Student: The target is small, acid-soluble spore protein H 1 from Clostridium botulinum: MDASRASQLINSKASYVYCKGKPVIIKSVDESSKMATVQSVDNGATMIAPLNDIRESGVINNQNS

The starting design is a 91-residue minibinder: PSRRERLEAFALDMIDDARKHFPSLIKSPRMFRQSIFIDMEELAARGLDEYVVILFDEQERLAREYGASPEFLEIIEEARRRFEEIRRARQ

Computed backbone of the complex, before any changes:
Amino acid sequence: MDASRASQLINSKASYVYCKGKPVIIKSVDESSKMATVQSVDNGATMIAPLNDIRESGVINNQNS
Amino acid sequence: PSRRERLEAFALDMIDDARKHFPSLIKSPRMFRQSIFIDMEELAARGLDEYVVILFDEQERLAREYGASPEFLEIIEEARRRFEEIRRARQ
Repeated sequence: MDASRASQLINSKASYVYCKGKPVIIKSVDESSKMATVQSVDNGATMIAPLNDIRESGVINNQNS
Repeated sequence: PSRRERLEAFALDMIDDARKHFPSLIKSPRMFRQSIFIDMEELAARGLDEYVVILFDEQERLAREYGASPEFLEIIEEARRRFEEIRRARQ
């Protein structure tokens, strides 16, 4: 996910956002390191993850699952 | 898997991610600090104190291996002090 889009989705519950296939909420974005702070919907854990591991639902894509 | 096994798998996954993300995190002292504090606090909150120590030791090893500036070693030491405060507050 690109940093601009990730920033738009901070704290959004209206979009389905996934990190490594697990649902998360984006809490903050750091463009310089291309990392985001996310919170797991499943267990409430906060973690740092690269933007490349974060996907938005609603787009079926066969290029890189 | 048992509750304990799930907790340990969570901890090992977090440490593995911290290891993999290290080259990106050392590009930003702010993000590195945020990451190590978040990881430490999440492990401590789940009673995974031994994994906090492993996290710190691995991050310090990587910082020295990569020749990271002294600022990164200072951030790790700050996190160790904060962890000790958390431990003492629980006892």

How does it sit on the target?

Tutor: Two helices lie against the target's strands. On helix 1, F10 touches target A45, D17 pairs with target K20, and H21 and L25 rest on target M35. On helix 2, R30 pairs with target D30, while M31, S35 and I38 gather around target I48. Binder E42 and R46 hydrogen-bond to the backbone of target T46 and N43, respectively. All structures and outcomes here are computed predictions, not laboratory measurements.

Student: Each step alters the best binder so far, the baseline. What comes of S24→A in helix 1 with Q34→L in helix 2?

Tutor: The pair is predicted to boost binding and becomes the baseline. Q34 only grazes target S28 and T37, whereas leucine settles against target I48, a suitably hydrophobic partner. Position 24 stays marginal, and binder H21 leaves target M35. Neither substitution can take the credit alone.

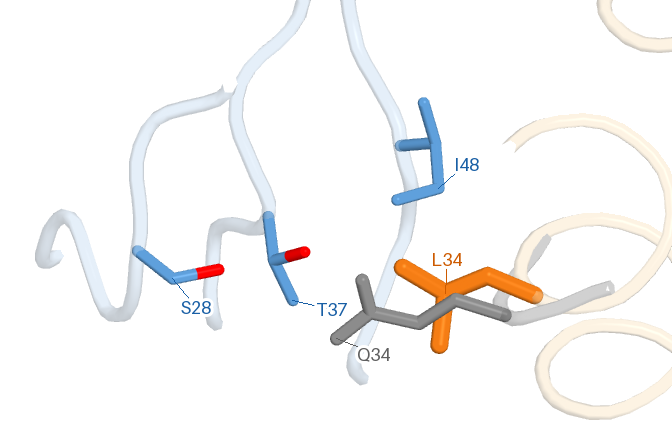
Q34→L near target S28, T37 and I48, with the old side chain gray, the new one orange and target residues blue. Here and below, any dashes link polar atoms that lie close in one sampled model; the discussion ignores those that don't recur across predictions.

Student: What about L34→I and I38→V, both in helix 2?

Tutor: The modelled interaction gets much weaker, so the baseline stays. I34 hardly reaches target I48, and the shorter V38 keeps target T46 but loses I48, as does binder S35. Uncovering that hydrophobic side chain from several directions probably explains the cost.

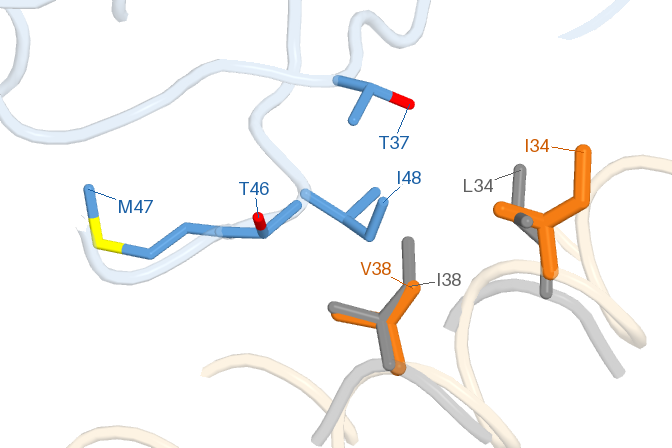
L34→I and I38→V beside target T37, T46, M47 and I48.

Student: And K20→Y in helix 1?

Tutor: This variant is predicted to bind more tightly and is carried forward. The binder's lysine sits near the target's own K20, positive against positive. Tyrosine lies against that target lysine instead, plausibly replacing repulsion with packing. Binder D13 also gains a salt bridge to target K22.

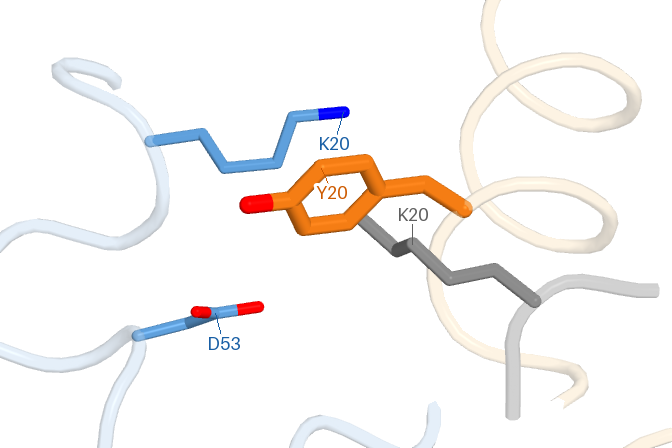
Binder K20→Y with target K20 and D53.

Student: How do D16→E, H21→F and E42→Q fare together?

Tutor: The calculation favors them, and all three join the baseline. In helix 1, F21 gives up histidine's hydrogen bond to target D53 but spreads across target C19, K20, A49, P50 and D53. Position 16 has no lasting contact either way. In helix 2, Q42 keeps the bond to target T46's backbone. The broader ring packing may drive the gain, though this step doesn't isolate it.

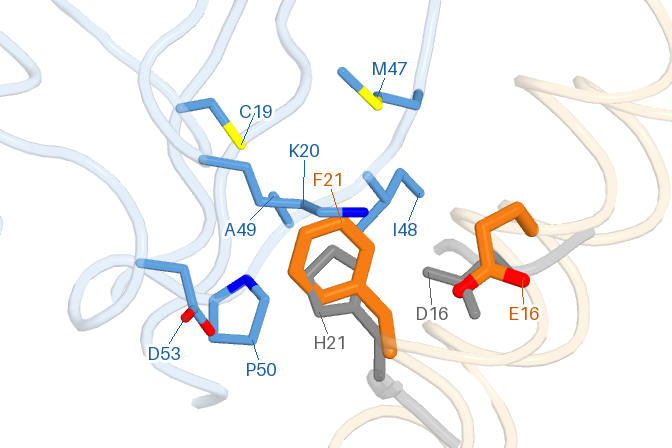
H21→F and D16→E, with target residues including C19, K20, P50 and D53.

Student: What does L25→M do in helix 1?

Tutor: It is predicted to diminish binding, so leucine stays. Both side chains touch target M35 and I48, and the contacts offer little explanation, although binder S35 slips off target I48. Flexible methionine may cost more to hold in place.

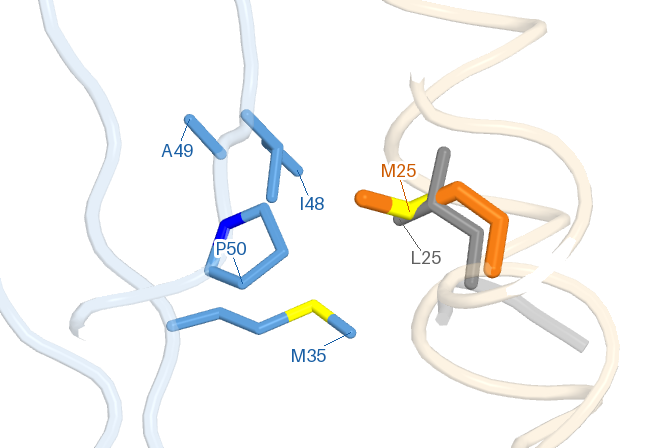
L25→M near target M35, I48, A49 and P50.

Student: Suppose F21→I comes with R30→F?

Tutor: That is strongly disfavored by the calculation and is dropped. The binder can no longer be placed reliably, so there are no new contacts to read. The step removes both the ring lying over target P50 and the arginine bonded to target D30 and S32; either loss could matter.

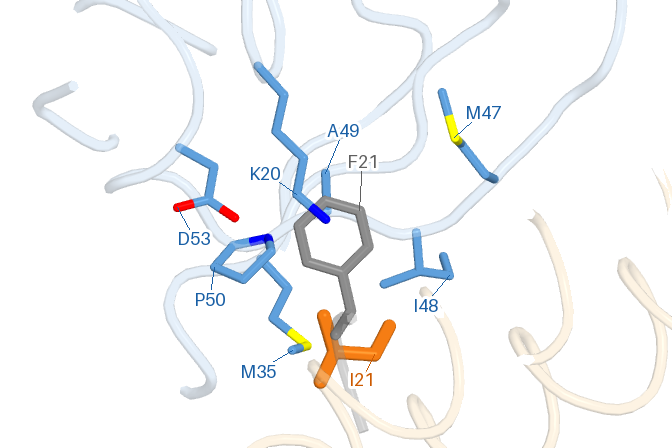
F21→I, with target residues including K20, A49, P50 and D53.

Student: How about D39→M in helix 2?

Tutor: The modelled interaction gets slightly stronger, and M39 is kept. Aspartate merely brushes target T46, while methionine reaches target M47, which binder M14 now touches in place of D17. A small hydrophobic cluster of methionines seems to form.

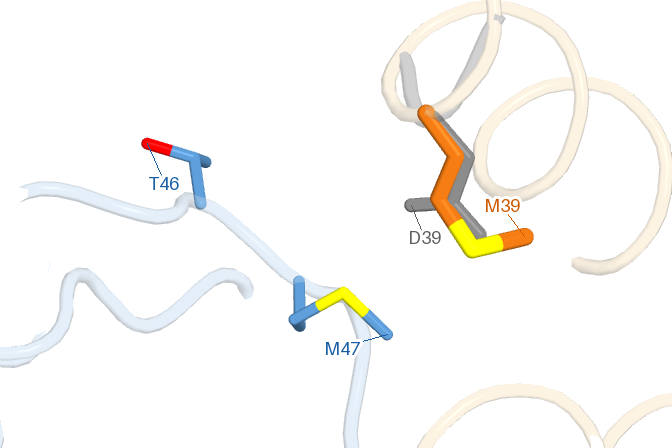
D39→M beside target T46 and M47.

Student: What happens with F21→G?

Tutor: The design is predicted to bind more weakly, so F21 remains. Glycine has no side chain to cover the patch around target P50. Binder Y20 also loses target K20, and I38 loses target I48, suggesting that the ring helps seat other parts of the interface.

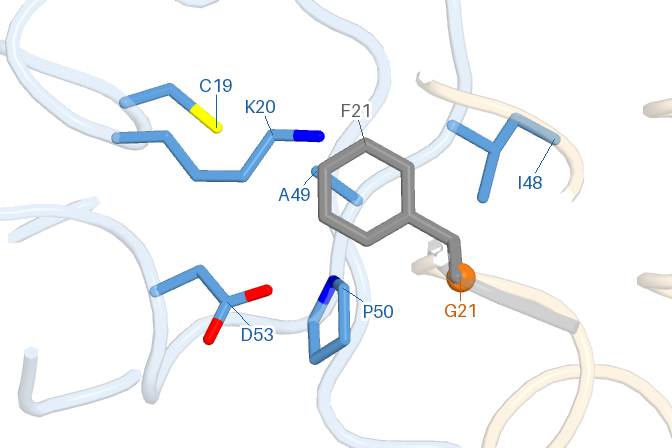
F21→G, with target residues including C19, K20, P50 and D53.

Student: And F10→L in helix 1?

Tutor: Predicted binding is about the same, and the baseline keeps F10. Leucine touches target N43 and A45 just as phenylalanine does, so a ring appears optional here. Binder Q42 loses its hold on target T46, with no evident net cost.

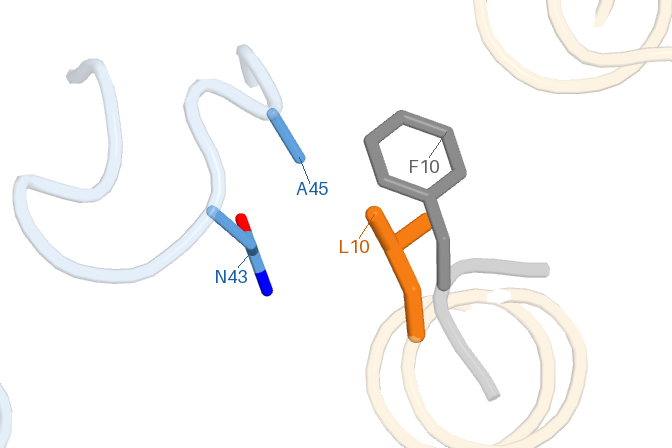
F10→L beside target N43 and A45.

Student: What follows from M39→L, Q42→Y and R46→F, all in helix 2?

Tutor: They are predicted to diminish binding greatly, and none is retained. L39 scarcely reaches target M47, and binder M14 leaves it too. Y42 touches target A45 and T46 and hydrogen-bonds to T46, but the backbone bond is gone. F46 lacks even arginine's faint contact with target N43. Several losses may be adding up.

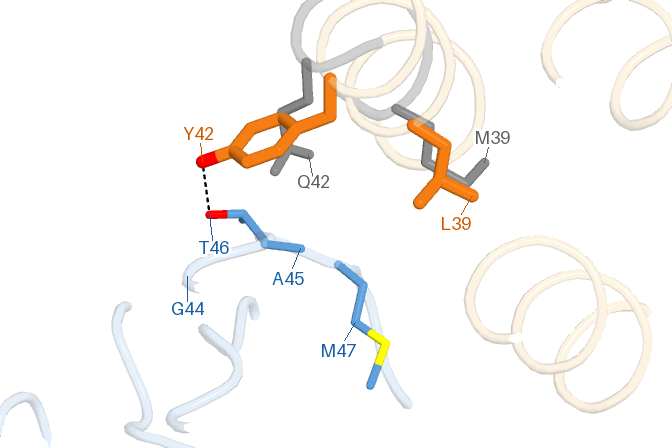
Q42→Y and M39→L with target G44, A45, T46 and M47.

Student: What if the substitution is Q42→N?

Tutor: The calculation disfavors it, so glutamine stays. The shorter amide still bonds to target T46's backbone but rests on target A45 instead. Binder M14 and M39 both lose target M47, perhaps because keeping that bond with less reach shifts the binder.

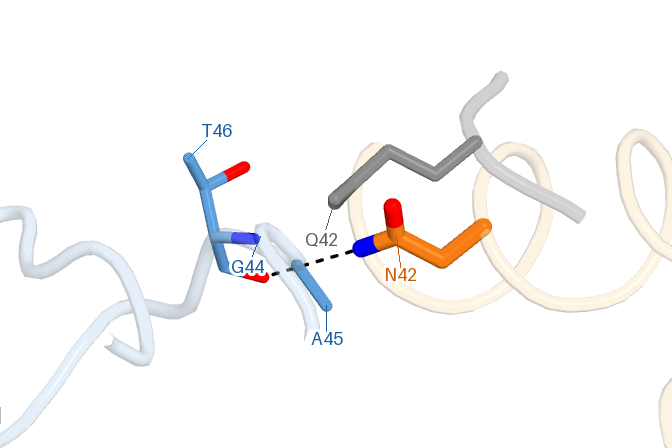
Q42→N near target G44, A45 and T46.

Student: How does the combination A18→G, F21→Y and L34→E do?

Tutor: It is predicted to bind slightly more weakly and is set aside. Y21 gains a hydrogen bond to target D53 but loses target C19. Charged E34 only skims target I48, where leucine packs. Position 18 grazes target M47 either way, though glycine generally makes helices less stable. The small cost can't be assigned to any one substitution.

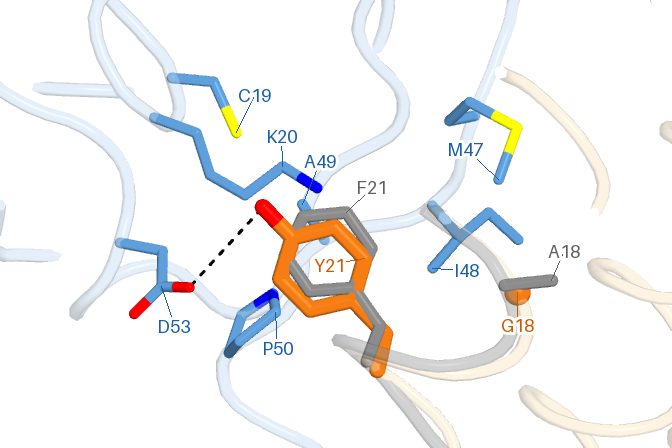
F21→Y and A18→G, with target residues including C19, M47, P50 and D53.

Student: And F21→Y paired with D17→N, also in helix 1?

Tutor: The modelled interaction gets a little weaker, leaving the baseline unchanged. Tyrosine again trades target C19 for a bond to target D53. Neutral N17 hydrogen-bonds to target K20 and touches target M47, which may partly offset losing aspartate's salt bridges to target K20 and K22.

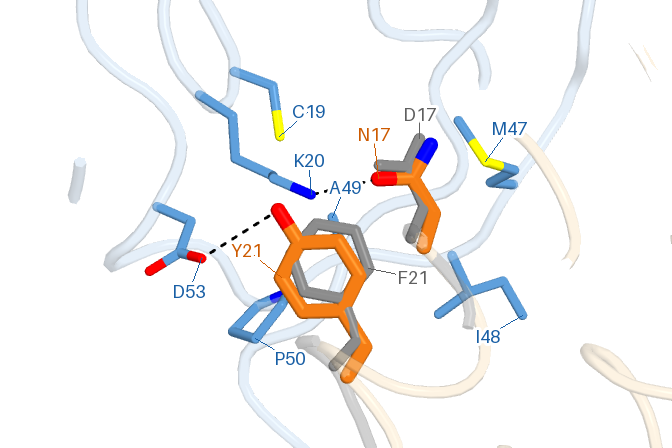
F21→Y and D17→N, with target residues including C19, K20, M47 and D53.

Student: What is the effect of M14→S in helix 1?

Tutor: Weaker binding is predicted, so M14 stays. Methionine lies against target M47, while small, polar serine makes no lasting contact. This supports the idea that the methionine cluster contributes.

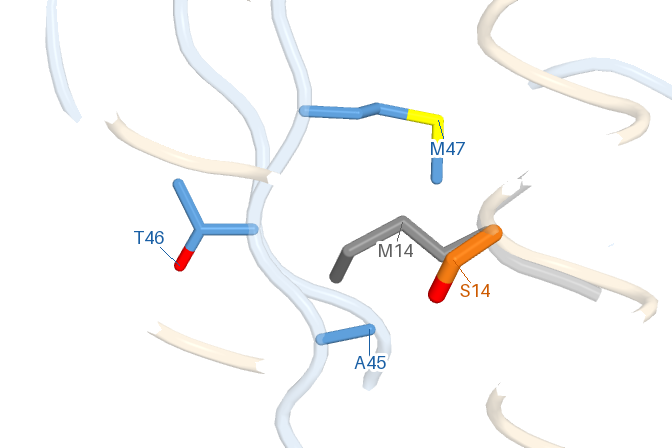
M14→S near target A45, T46 and M47.

Student: What about R30→N with R46→T in helix 2?

Tutor: The pair is disfavored by the calculation and isn't kept. N30 loses arginine's salt bridge to target D30 and its hydrogen bond to target S32. T46 gives up only a glancing contact with target N43, so position 30 is the likelier cause, though it isn't changed alone.

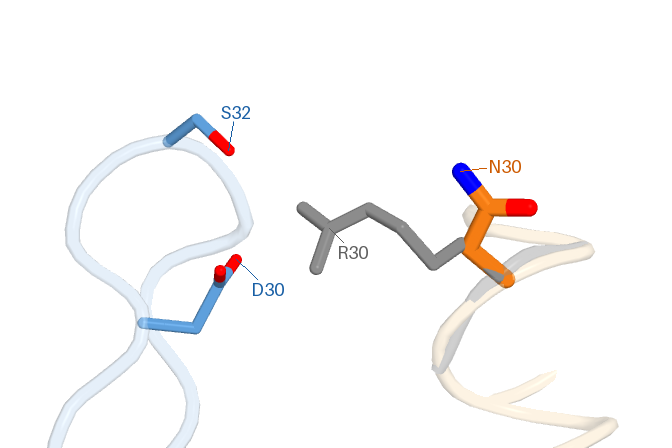
Binder R30→N with target D30 and S32.

Student: How does Q42→Y fare by itself?

Tutor: It is predicted to diminish binding, and Q42 remains. Tyrosine bonds to the backbone of target N43 instead of T46 and rests on target A45. Binder F10 loses target A45 and M39 loses target M47, so the bulky ring may be displacing its neighbours.

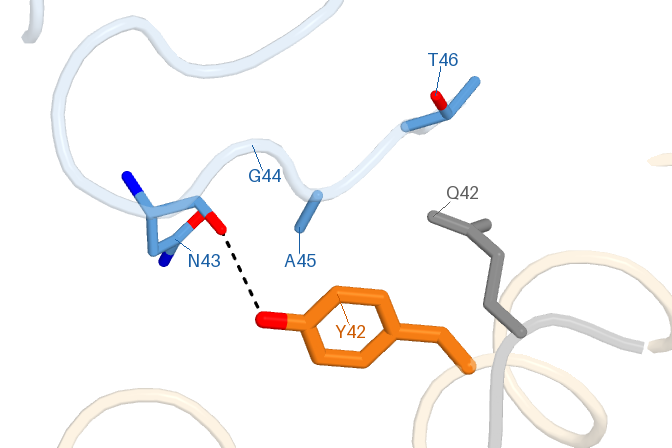
Q42→Y beside target N43, G44, A45 and T46.

Student: And S35→I in helix 2?

Tutor: The modelled interaction gets weaker, so serine is retained. Serine touches target I48, and isoleucine adds target T46 and M47. However, binder M14 loses target M47, I38 loses target I48, and D17 loses its bridge to target K22. Extra bulk here probably disturbs the surrounding fit.

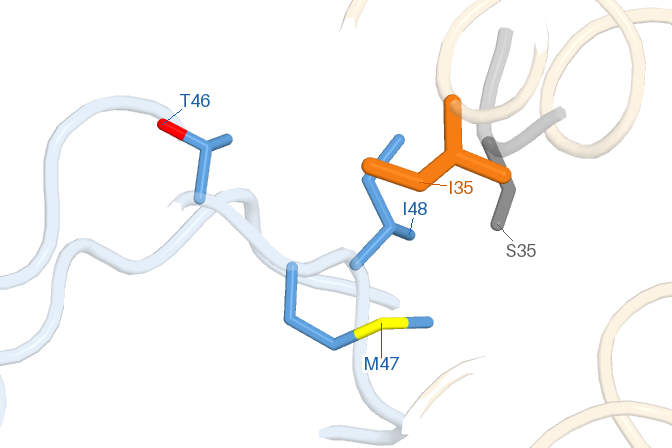
S35→I with target T46, M47 and I48.

Student: What does L34→F change?

Tutor: The calculation shows no real preference, so L34 stays. Phenylalanine only brushes target I48, and binder D17 loses target K22. Leucine's closer packing on target I48 therefore seems dispensable, at least with another large hydrophobic residue in its place.

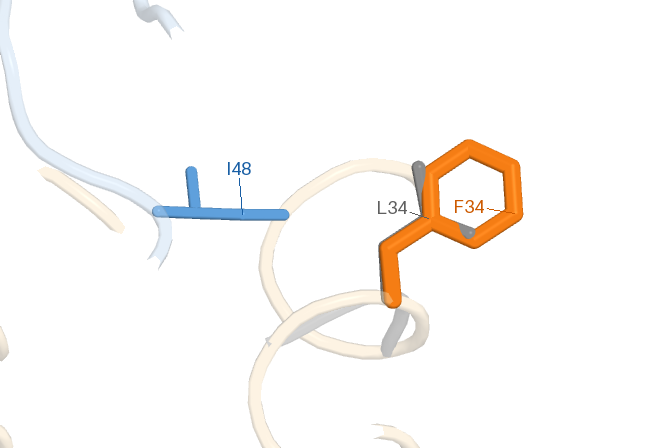
L34→F beside target I48.

Student: How about D17→Q and L25→A in helix 1?

Tutor: This variant is predicted to bind more weakly and is dropped. Q17 forfeits the salt bridges to target K20 and K22. Alanine hardly reaches target M35 and loses target I48, both of which leucine covers. Lost charge pairing and lost packing could each contribute.

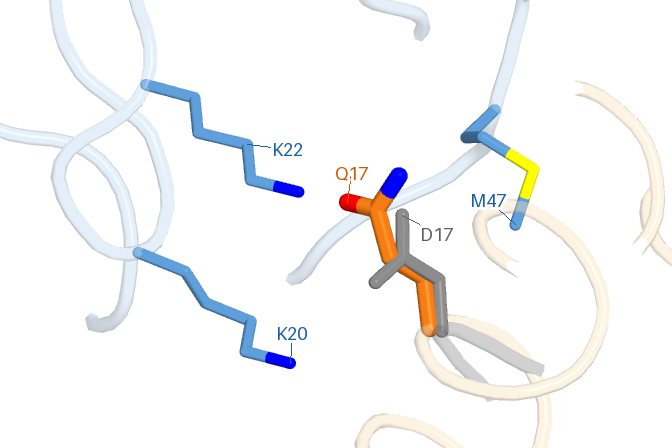
D17→Q near target K20, K22 and M47.

Student: Which design ranks best overall?

Tutor: The one carrying D16→E, K20→Y, H21→F, S24→A, Q34→L, D39→M and E42→Q. It is predicted to bind far more tightly than the start, with a confidently modelled interface.

Its sequence is: PSRRERLEAFALDMIEDARYFFPALIKSPRMFRLSIFIMMEQLAARGLDEYVVILFDEQERLAREYGASPEFLEIIEEARRRFEEIRRARQ

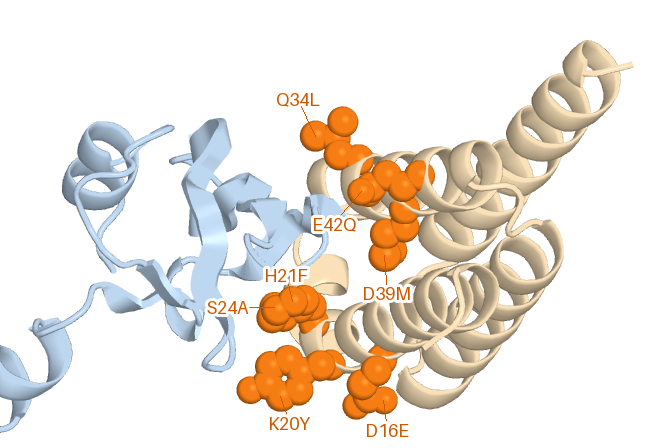
The final complex, with the target pale blue, the binder pale orange and side chains that differ from the start as orange spheres.

Student: So what does this target want from a binder?

Tutor: The predictions favor hydrophobic cover over its strands. Binder F21 spans the patch around target P50, with Y20 against target K20 and A24 against P50. Binder L25, M31, L34 and I38 surround target I48, alongside a small serine at 35, while M14 and M39 meet target M47. Binder position 10 tolerates phenylalanine or leucine, as does 34.

They also favor matched polar partners: an acidic binder residue at 17 for target K20 and K22, arginine at 30 for target D30 and S32, and glutamine at 42 for target T46's backbone. The evidence for 17 and 30 comes only from combined substitutions.

The calculation disfavors lysine at binder position 20, removing the ring at 21, serine at 14, methionine at 25, isoleucine at 35, and asparagine or tyrosine at 42. Above all, it favors side chains that fit without pushing their neighbours off the target.